# Substitutions in a minibinder against an archaeal TPR repeat-containing protein

The target is a TPR repeat-containing protein from Archaea.

Target sequence: MDINKTSSMYLAMMYVYIKSYEEAISDFETAVKDTGFADLAIEAVREKFRERIERVSKELDMLSSGS

Starting binder sequence: SNDKEIKNLEKLLKKLDKYEEKVEKEGDDEVKKEIIKKVKKLVVKAIKKLKNSKNPKEVVREVLAKMFDTMVDIRIKARLAKL

Predicted structure:
């Protein structure tokens, strides 16, 4: 087991998830702006987004704990 | 009636059409092209569902959630392919 390689993979995966979610939030807000559902839609999607982030964070925490 | 929800989704579809034209002119962002193509299909399908839906808020919430999930999944997949 290569600790340095595992840590680099962990950081790469964190970057992938964080950046992809940030970009998706930005794209989504731009798309729904001025369409009449922006506030309600953003709130509903933020709750779903938090669920996805929590799951990914737990998976990454378990990976870093278990190595 | 579901006219308000339909009009708002038609506004969204028009914005996506306009953005699609911009991305096609720029010609070099395959991730954005894939996102726009799939998201437009979701919106068109939702507009059709709204014509006879007894629960328009749920149809709108569902398509907006699917749009977000699609944007996330395509971007994750594209970035993972580069690892």
């Amino acid at each position: 087991m290569d600790i340095n390689k595992t840590s680099s993979m962990y950081l790469a995966m964190m970057y992938v998830y964080i950046k992809s979610y940030e970009e998706a939030i930005s794209d989504f807000e731009t798309a729904v702006k001025d369409t009449g559902f922006a506030d309600l839609a953003i709130e509903a999607v933020r709750e779903k987004f938090r669920e996805r982030i929590e799951r990914v964070s737990k998976e990454l925490d378990m990976l870093s704990s278990g190595s | 009636s579901n006219d308000k929800e339909i009009k708002n989704l038609e506004k969204l579809l028009k914005k996506l059409d306009k953005y699609e034209e911009k991305v096609e002119k720029e010609g070099d962002d395959e991730v954005k092209k894939e996102i726009i193509k799939k998201v437009k299909k979701l919106v068109v399908k939702a507009i059709k569902k709204l014509k006879n839906s007894k629960n328009p808020k749920e149809v709108v919430r569902e398509v907006l959630a699917k749009m977000f999930d699609t944007m996330v999944d395509i971007r994750i997949k594209a970035r993972l392919a580069k690892l």

All structures and effects on binding described here are computed predictions, not measurements.

## R61K, L64E, A65V and R75Y

This mutant is predicted to bind far worse than its parent, the starting design, and is discarded. It has no reliable bound structure. In the parent, binder Leu64 lies against target Phe28, Phe37 and Ala41, while binder Arg75 pairs with target Glu23 and Asp27. Burying a glutamate in the nonpolar patch is a plausible cause, although no substitution is tested alone.

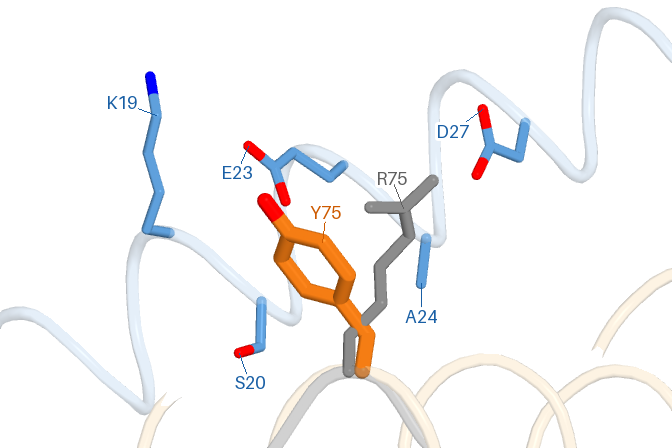
R75Y overlaid on the parent's pose near target Lys19, Ser20, Glu23, Ala24 and Asp27, with the old side chain gray, the new one orange and target residues blue. Only one of the repeated predictions is pictured each time, with dashes for its possible hydrogen bonds; the text counts only contacts that most of the models share.

## N8M and K11H

Predicted affinity is essentially unaltered, and the parent is retained. Binder Met8 loses the hydrogen bond that Asn8 makes to the backbone of target Thr35, but rests on Gly36 and Phe37 in the same loop. Binder His11 now touches Thr35, so new packing may offset the lost bond.

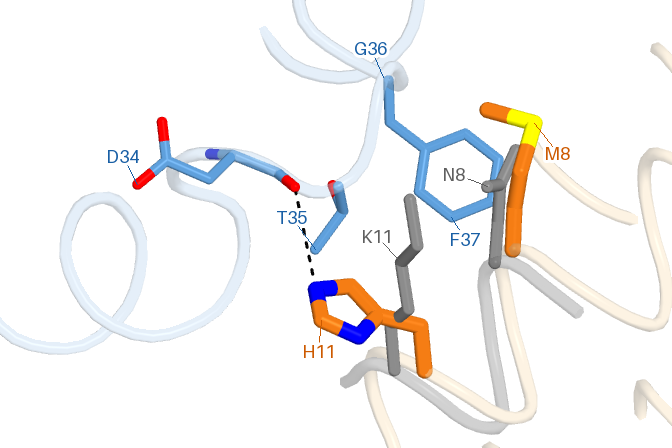
N8M and K11H beside target Asp34, Thr35, Gly36 and Phe37.

## L9Y, D69G, R75K and L83V

These substitutions are estimated to diminish binding and are dropped. Binder Gly69 gives up a salt bridge to target Arg52, and binder Lys75 keeps the bridge to target Asp27 but not to Glu23. The shorter Val83 withdraws from target Ala12 and Val16. These losses along the binder's helix 3 probably add up.

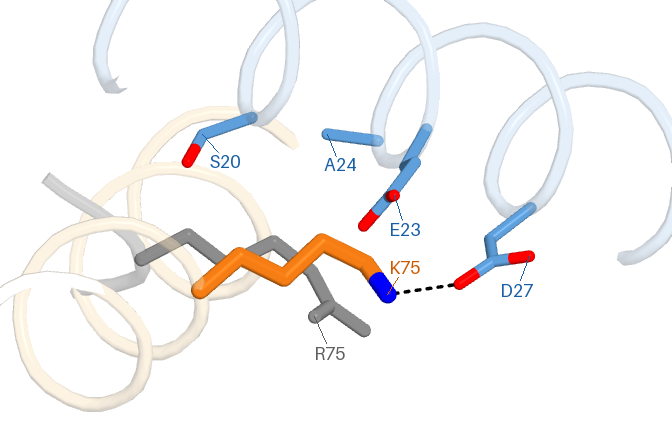
R75K beside target Ser20, Glu23, Ala24 and Asp27.

## K54G and A65E

This pair seems to leave computed affinity about where it was, so the parent stands. Binder position 54 lies in a loop and has no stable target contact in either design. Binder Glu65 loses the alanine's packing on target Lys48 and, despite its opposite charge, forms no lasting salt bridge.

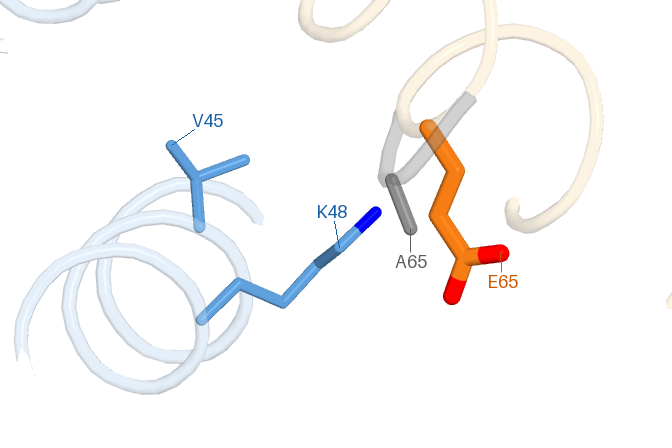
A65E near target Val45 and Lys48.

## E5K, K15Y, F68R and R79F

When modelled with the target, this mutant binds far less favorably than the parent, which is kept. Its placement is uncertain. In the parent, binder Phe68 sits among target Ala24, Ile25, Phe28, Val45 and Phe49, a hydrophobic site that probably suits arginine poorly. Replacing binder Lys15 and Arg79 also puts their polar contacts at risk.

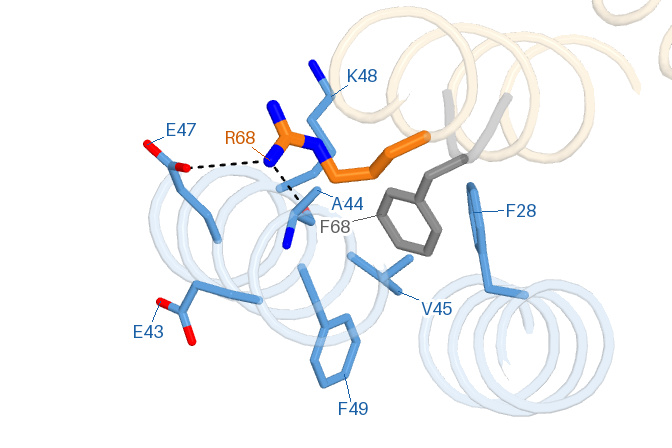
F68R with target residues including Phe28, Val45, Lys48 and Phe49.

## A65G, F68M, R79E and L83N

For binding the target, this mutant is expected to be far inferior to the parent and is set aside. Binder Met68 retains most of the phenylalanine's contacts, but Gly65 and Asn83 largely disengage. Binder Glu79 pairs with target Lys19 yet lies close to target Glu23, the arginine's former partner. Charge repulsion and lost packing may both contribute.

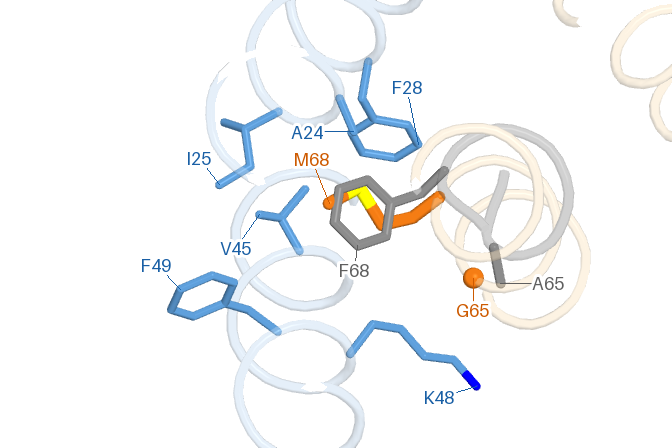
F68M and A65G near target Ala24, Ile25, Phe28, Val45, Lys48 and Phe49.

## M67N and R75Q

Predicted affinity is severely compromised, and neither substitution is kept. No dependable complex emerges. In the parent, binder Met67 covers target Phe28 and binder Arg75 bridges target Glu23 and Asp27. Neutral amides presumably replace neither the hydrophobic surface nor the charge.

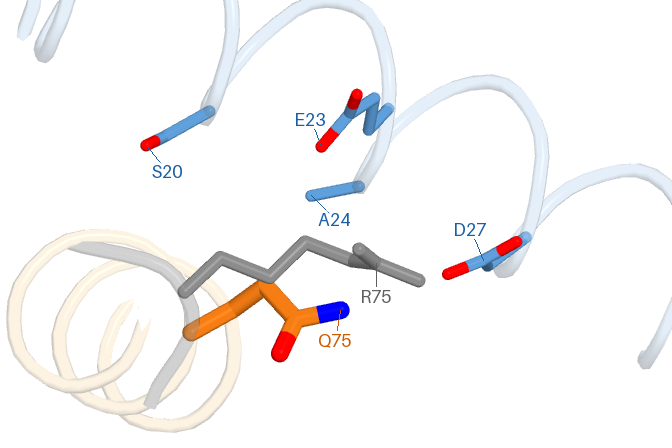
R75Q overlaid on the parent's pose near target Ser20, Glu23, Ala24 and Asp27.

## R61K and M67F

The calculation finds little change in binding, and the parent remains. Binder Lys61 forms salt bridges with target Glu43 and Glu47, whereas Arg61 only grazes target Ala44. Binder Phe67 keeps target Phe28 and adds Ala31, while binder Met71 loses target Ala24. The contacts do not explain why the gains bring no benefit.

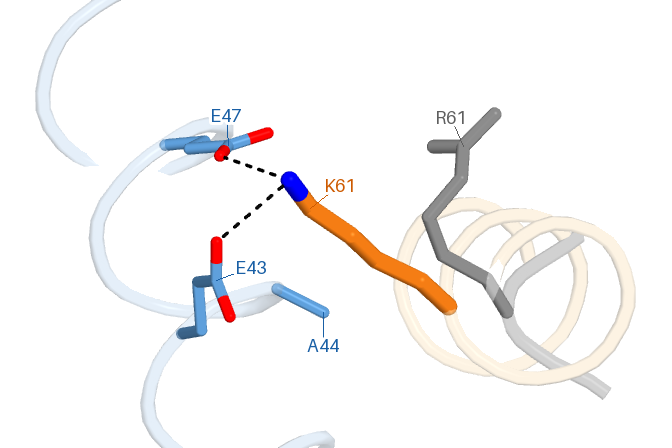
R61K beside target Glu43, Ala44 and Glu47.

## E5L, L64V, R75Q and L83Y

These substitutions appear to leave modelled affinity much lower and are rejected. The mutant cannot be placed with confidence. Valine is shorter than leucine and less suited to helices, so binder Val64 may fit poorly between target Phe28 and Phe37. R75Q, which again removes the charge facing target Glu23 and Asp27, is another candidate.

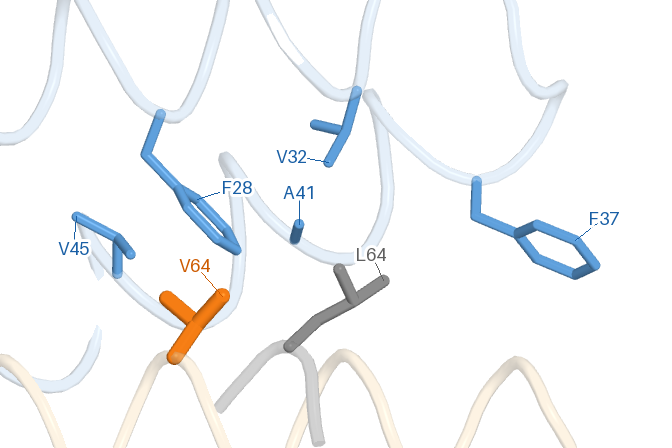
L64V with target Phe28, Val32, Phe37, Ala41 and Val45.

## K15E and L64W

In the computed complex, this mutant binds far less favorably than the parent and is not pursued. Its binding geometry is unresolved. Tryptophan may be too bulky for the site of binder Leu64, and glutamate cannot donate the hydrogen bonds that binder Lys15 makes to the target backbone at Thr30, Ala31 and Lys33.

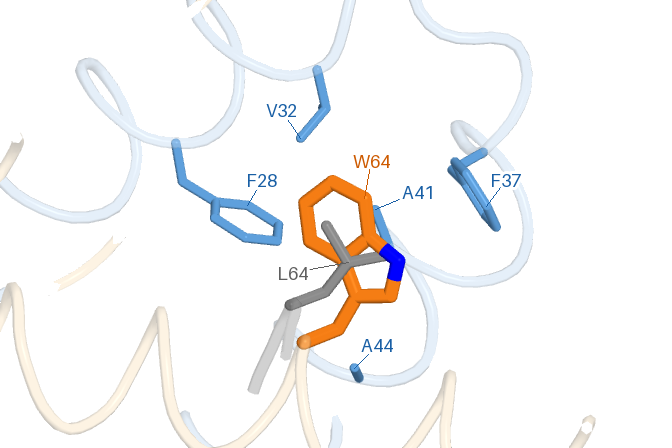
L64W with target Phe28, Val32, Phe37, Ala41 and Ala44.

## F68L and R79A

This mutant is predicted to bind on a par with the parent, which is retained. Binder Leu68 still reaches target Ile25, Phe28 and Val45, suggesting that an aromatic ring is not essential. Binder Ala79 keeps target Val16 but loses the salt bridge to Glu23, which seems dispensable here.

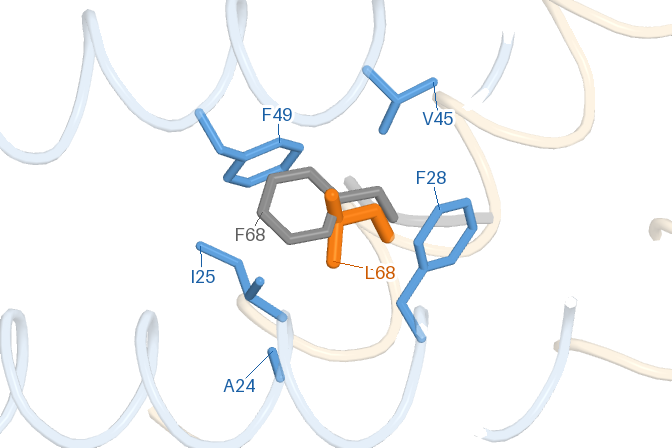
F68L near target Ala24, Ile25, Phe28, Val45 and Phe49.

## Y19Q and R75Y

Predicted affinity is improved, and this mutant becomes the parent. Binder Tyr75 trades the arginine's salt bridges for broader packing across target Ser20, Glu23, Ala24 and Asp27, with a hydrogen bond to Asp27 and a backbone hydrogen bond with Ser20. Binder Lys32 now pairs with Asp27, while binder Gln19 only brushes target Thr30.

The ring may add surface contact while Lys32 takes over the charge pairing, but the effects of the two substitutions cannot be separated. The result also suggests that R75Y alone does not account for the first mutant's loss.

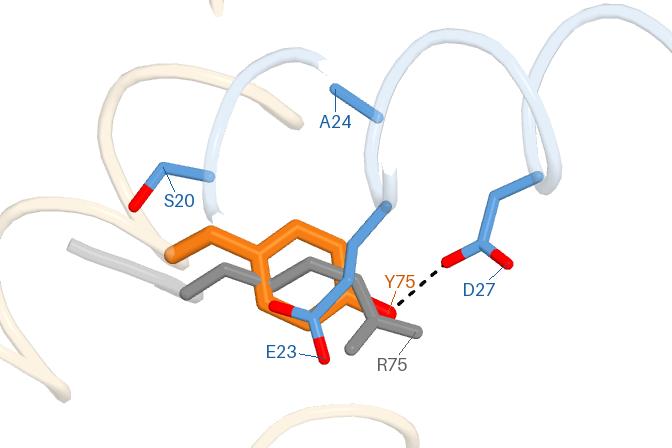
R75Y beside target Ser20, Glu23, Ala24 and Asp27.

## L9A, K57R, V63I and L80K

Together these substitutions are estimated to boost binding, and all pass into the new parent. Binder Arg57 pairs with target Asp39 and rests on Leu40, which Lys57 hardly reaches. Binder Lys80 gives up target Val16, keeps Met13 and gains a salt bridge to Glu59. Binder Ala9 still touches target Phe37, and position 63 stays out of the interface. New charge pairs at both ends of helix 3 are a likely explanation, though neither is isolated.

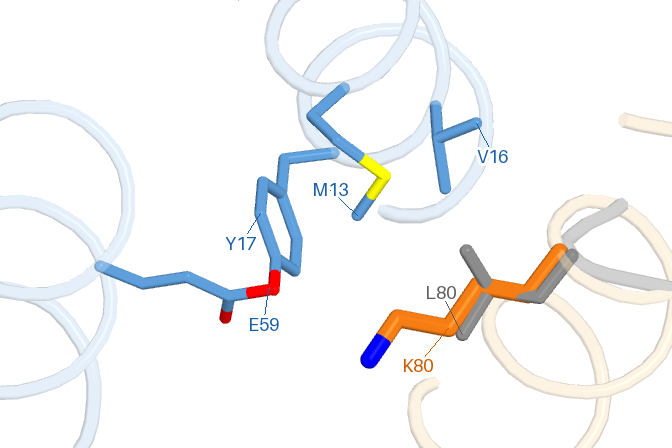
L80K near target Met13, Val16, Tyr17 and Glu59.

## V72A, Y75N, I76G and L83M

Computed affinity comes out lower, and the parent is unchanged. Binder Ala72 loses target Ala24, binder Asn75 loses target Ala24 and Asp27, and binder Gly76 loses target Tyr17. Binder Met83 adds target Ala12 and Met13, apparently too little to compensate for the smaller side chains.

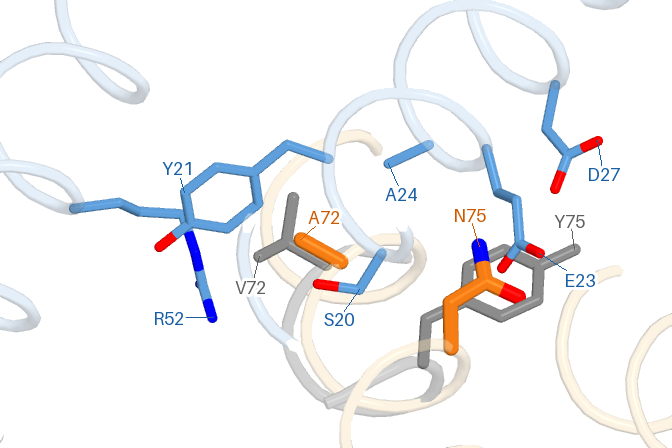
Y75N and V72A near target Ser20, Tyr21, Glu23, Ala24, Asp27 and Arg52.

## M71I and Y75R

As modelled, this mutant binds about as favorably as the parent and does not replace it. Binder Ile71 preserves the methionine's contacts with target Ala24, Asp27 and Phe28. Binder Arg75 restores the salt bridges to target Glu23 and Asp27, so tyrosine is not clearly superior to arginine in this background.

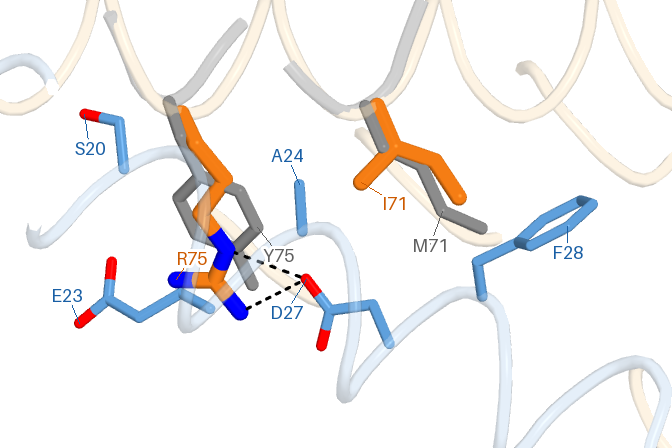
Y75R and M71I beside target Ser20, Glu23, Ala24, Asp27 and Phe28.

## M67F, D69N, V72F and Y75K

This combination is expected to make the binder inferior to the parent and is dropped. Both phenylalanines extend their packing, and binder Lys75 pairs with target Asp27. However, binder Asn69 reduces the salt bridge with target Arg52 to a hydrogen bond, and binder Lys32 and Arg57 lose their bridges. These losses may outweigh the added packing.

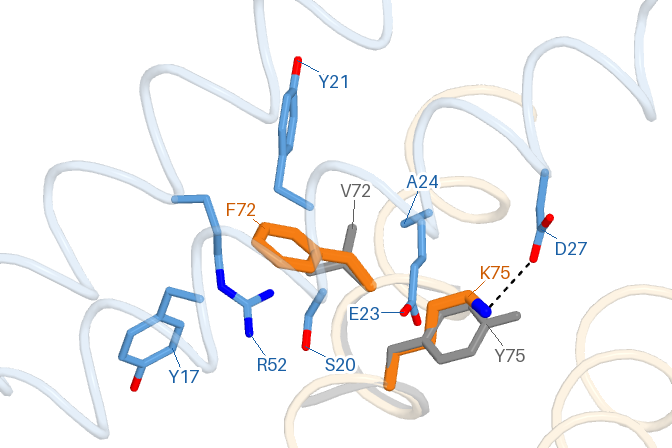
Y75K and V72F with target residues including Ser20, Tyr21, Ala24, Asp27 and Arg52.

## K15R, V60A, M67S and F68S

Modelled affinity is heavily compromised, so the parent stays. No trustworthy bound arrangement is found. In the parent, binder Met67 and Phe68 both contact target Phe28, and binder Val60 contacts target Phe37 and Leu40. Serines and alanine probably leave this hydrophobic surface poorly covered.

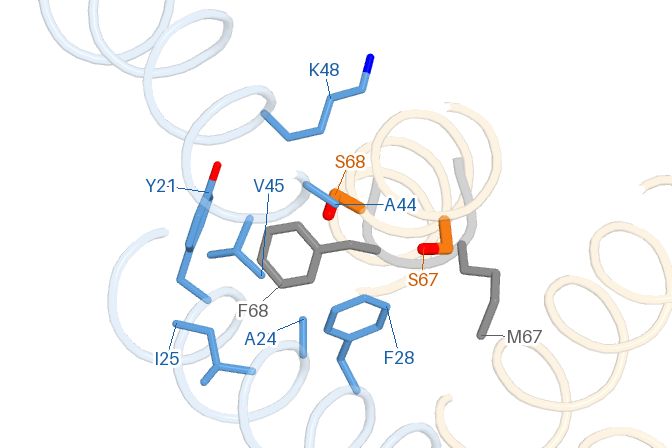
F68S and M67S overlaid on the parent's pose near target residues including Tyr21, Ile25, Phe28 and Val45.

## K11Y, L64R, D69Y and I76V

These substitutions are calculated to diminish binding sharply and are discarded. The new contacts are uncertain, but L64R would direct a charge toward target Phe28, Phe37, Leu40 and Ala41, and D69Y removes an acidic partner of target Arg52. Either could contribute.

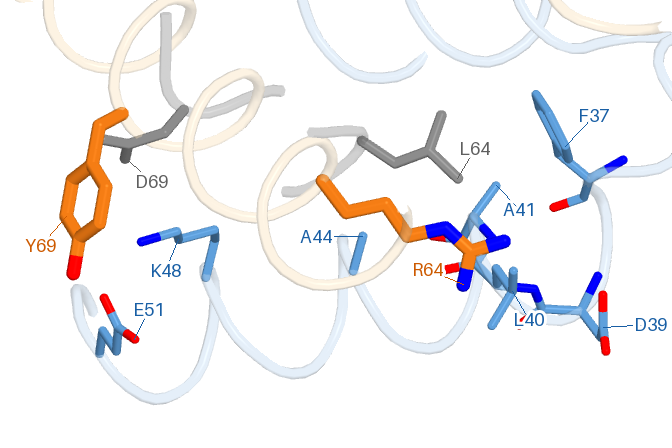
L64R and D69Y overlaid on the parent's pose near target residues including Phe37, Leu40, Ala41 and Lys48.

## L12Y, V60I, F68N and L83S

This set appears to leave predicted affinity far lower, and the parent is kept. The mutant has no well-defined position on the target. Polar asparagine is probably a poor substitute for binder Phe68 against target Ile25, Phe28 and Val45, although the other substitutions may also matter.

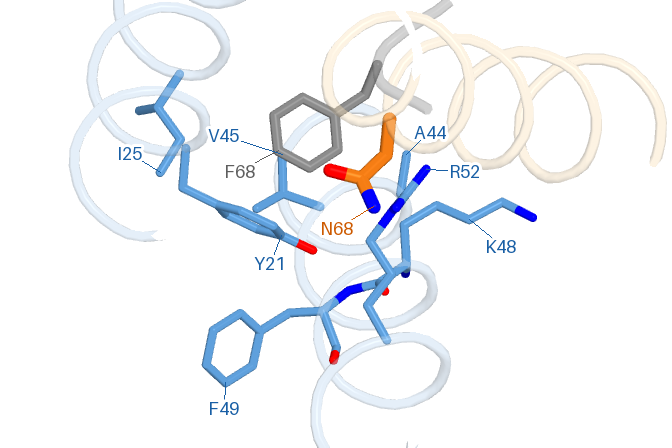
F68N overlaid on the parent's pose near target residues including Tyr21, Ile25, Val45 and Phe49.

## Final design

The best design carries L9A, Y19Q, K57R, V63I, R75Y and L80K, and is predicted to bind far better than the starting design, with a confidently modelled interface.

Final sequence: SNDKEIKNAEKLLKKLDKQEEKVEKEGDDEVKKEIIKKVKKLVVKAIKKLKNSKNPREVVREILAKMFDTMVDIYIKARKAKL

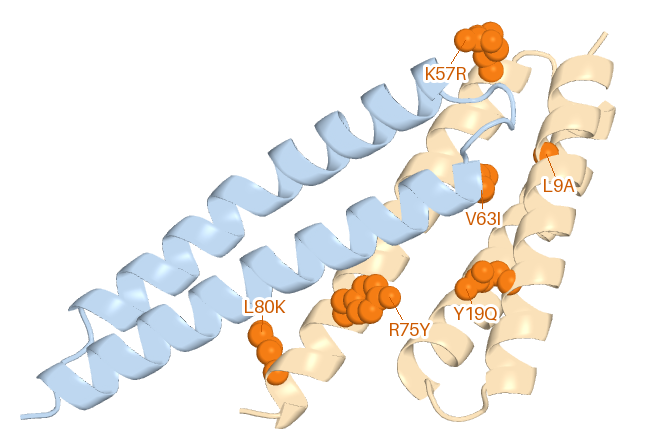
The final complex, with the target pale blue, the binder pale orange and side chains that differ from the start as orange spheres.

## What the predictions favor

The predictions favor a hydrophobic face on binder helix 3, where Val60, Leu64, Met67, Phe68, Met71 and Val72 cover the target surface around Ala24, Phe28 and Phe37. Leucine appears best suited to position 64, since every replacement, always alongside other substitutions, comes with a large predicted loss. Mutants with Phe67, Leu68 or Ile71 hold level, suggesting some latitude among sizeable nonpolar residues.

Around this core, the favored designs complement the target's charges: binder Lys32 with target Asp27, Arg57 with target Asp39, Asp69 and Asp73 with target Arg52, and Lys80 with target Glu59. Binder position 75 suits tyrosine or arginine, both able to pack and bond to target Asp27. On binder helix 1, Lys15 donates hydrogen bonds to the target backbone.

The predictions argue against charged or small polar residues in the core, shrinking positions 72, 75 and 76 together, and an acid at position 79 beside target Glu23. Extra contacts alone do not guarantee a predicted gain.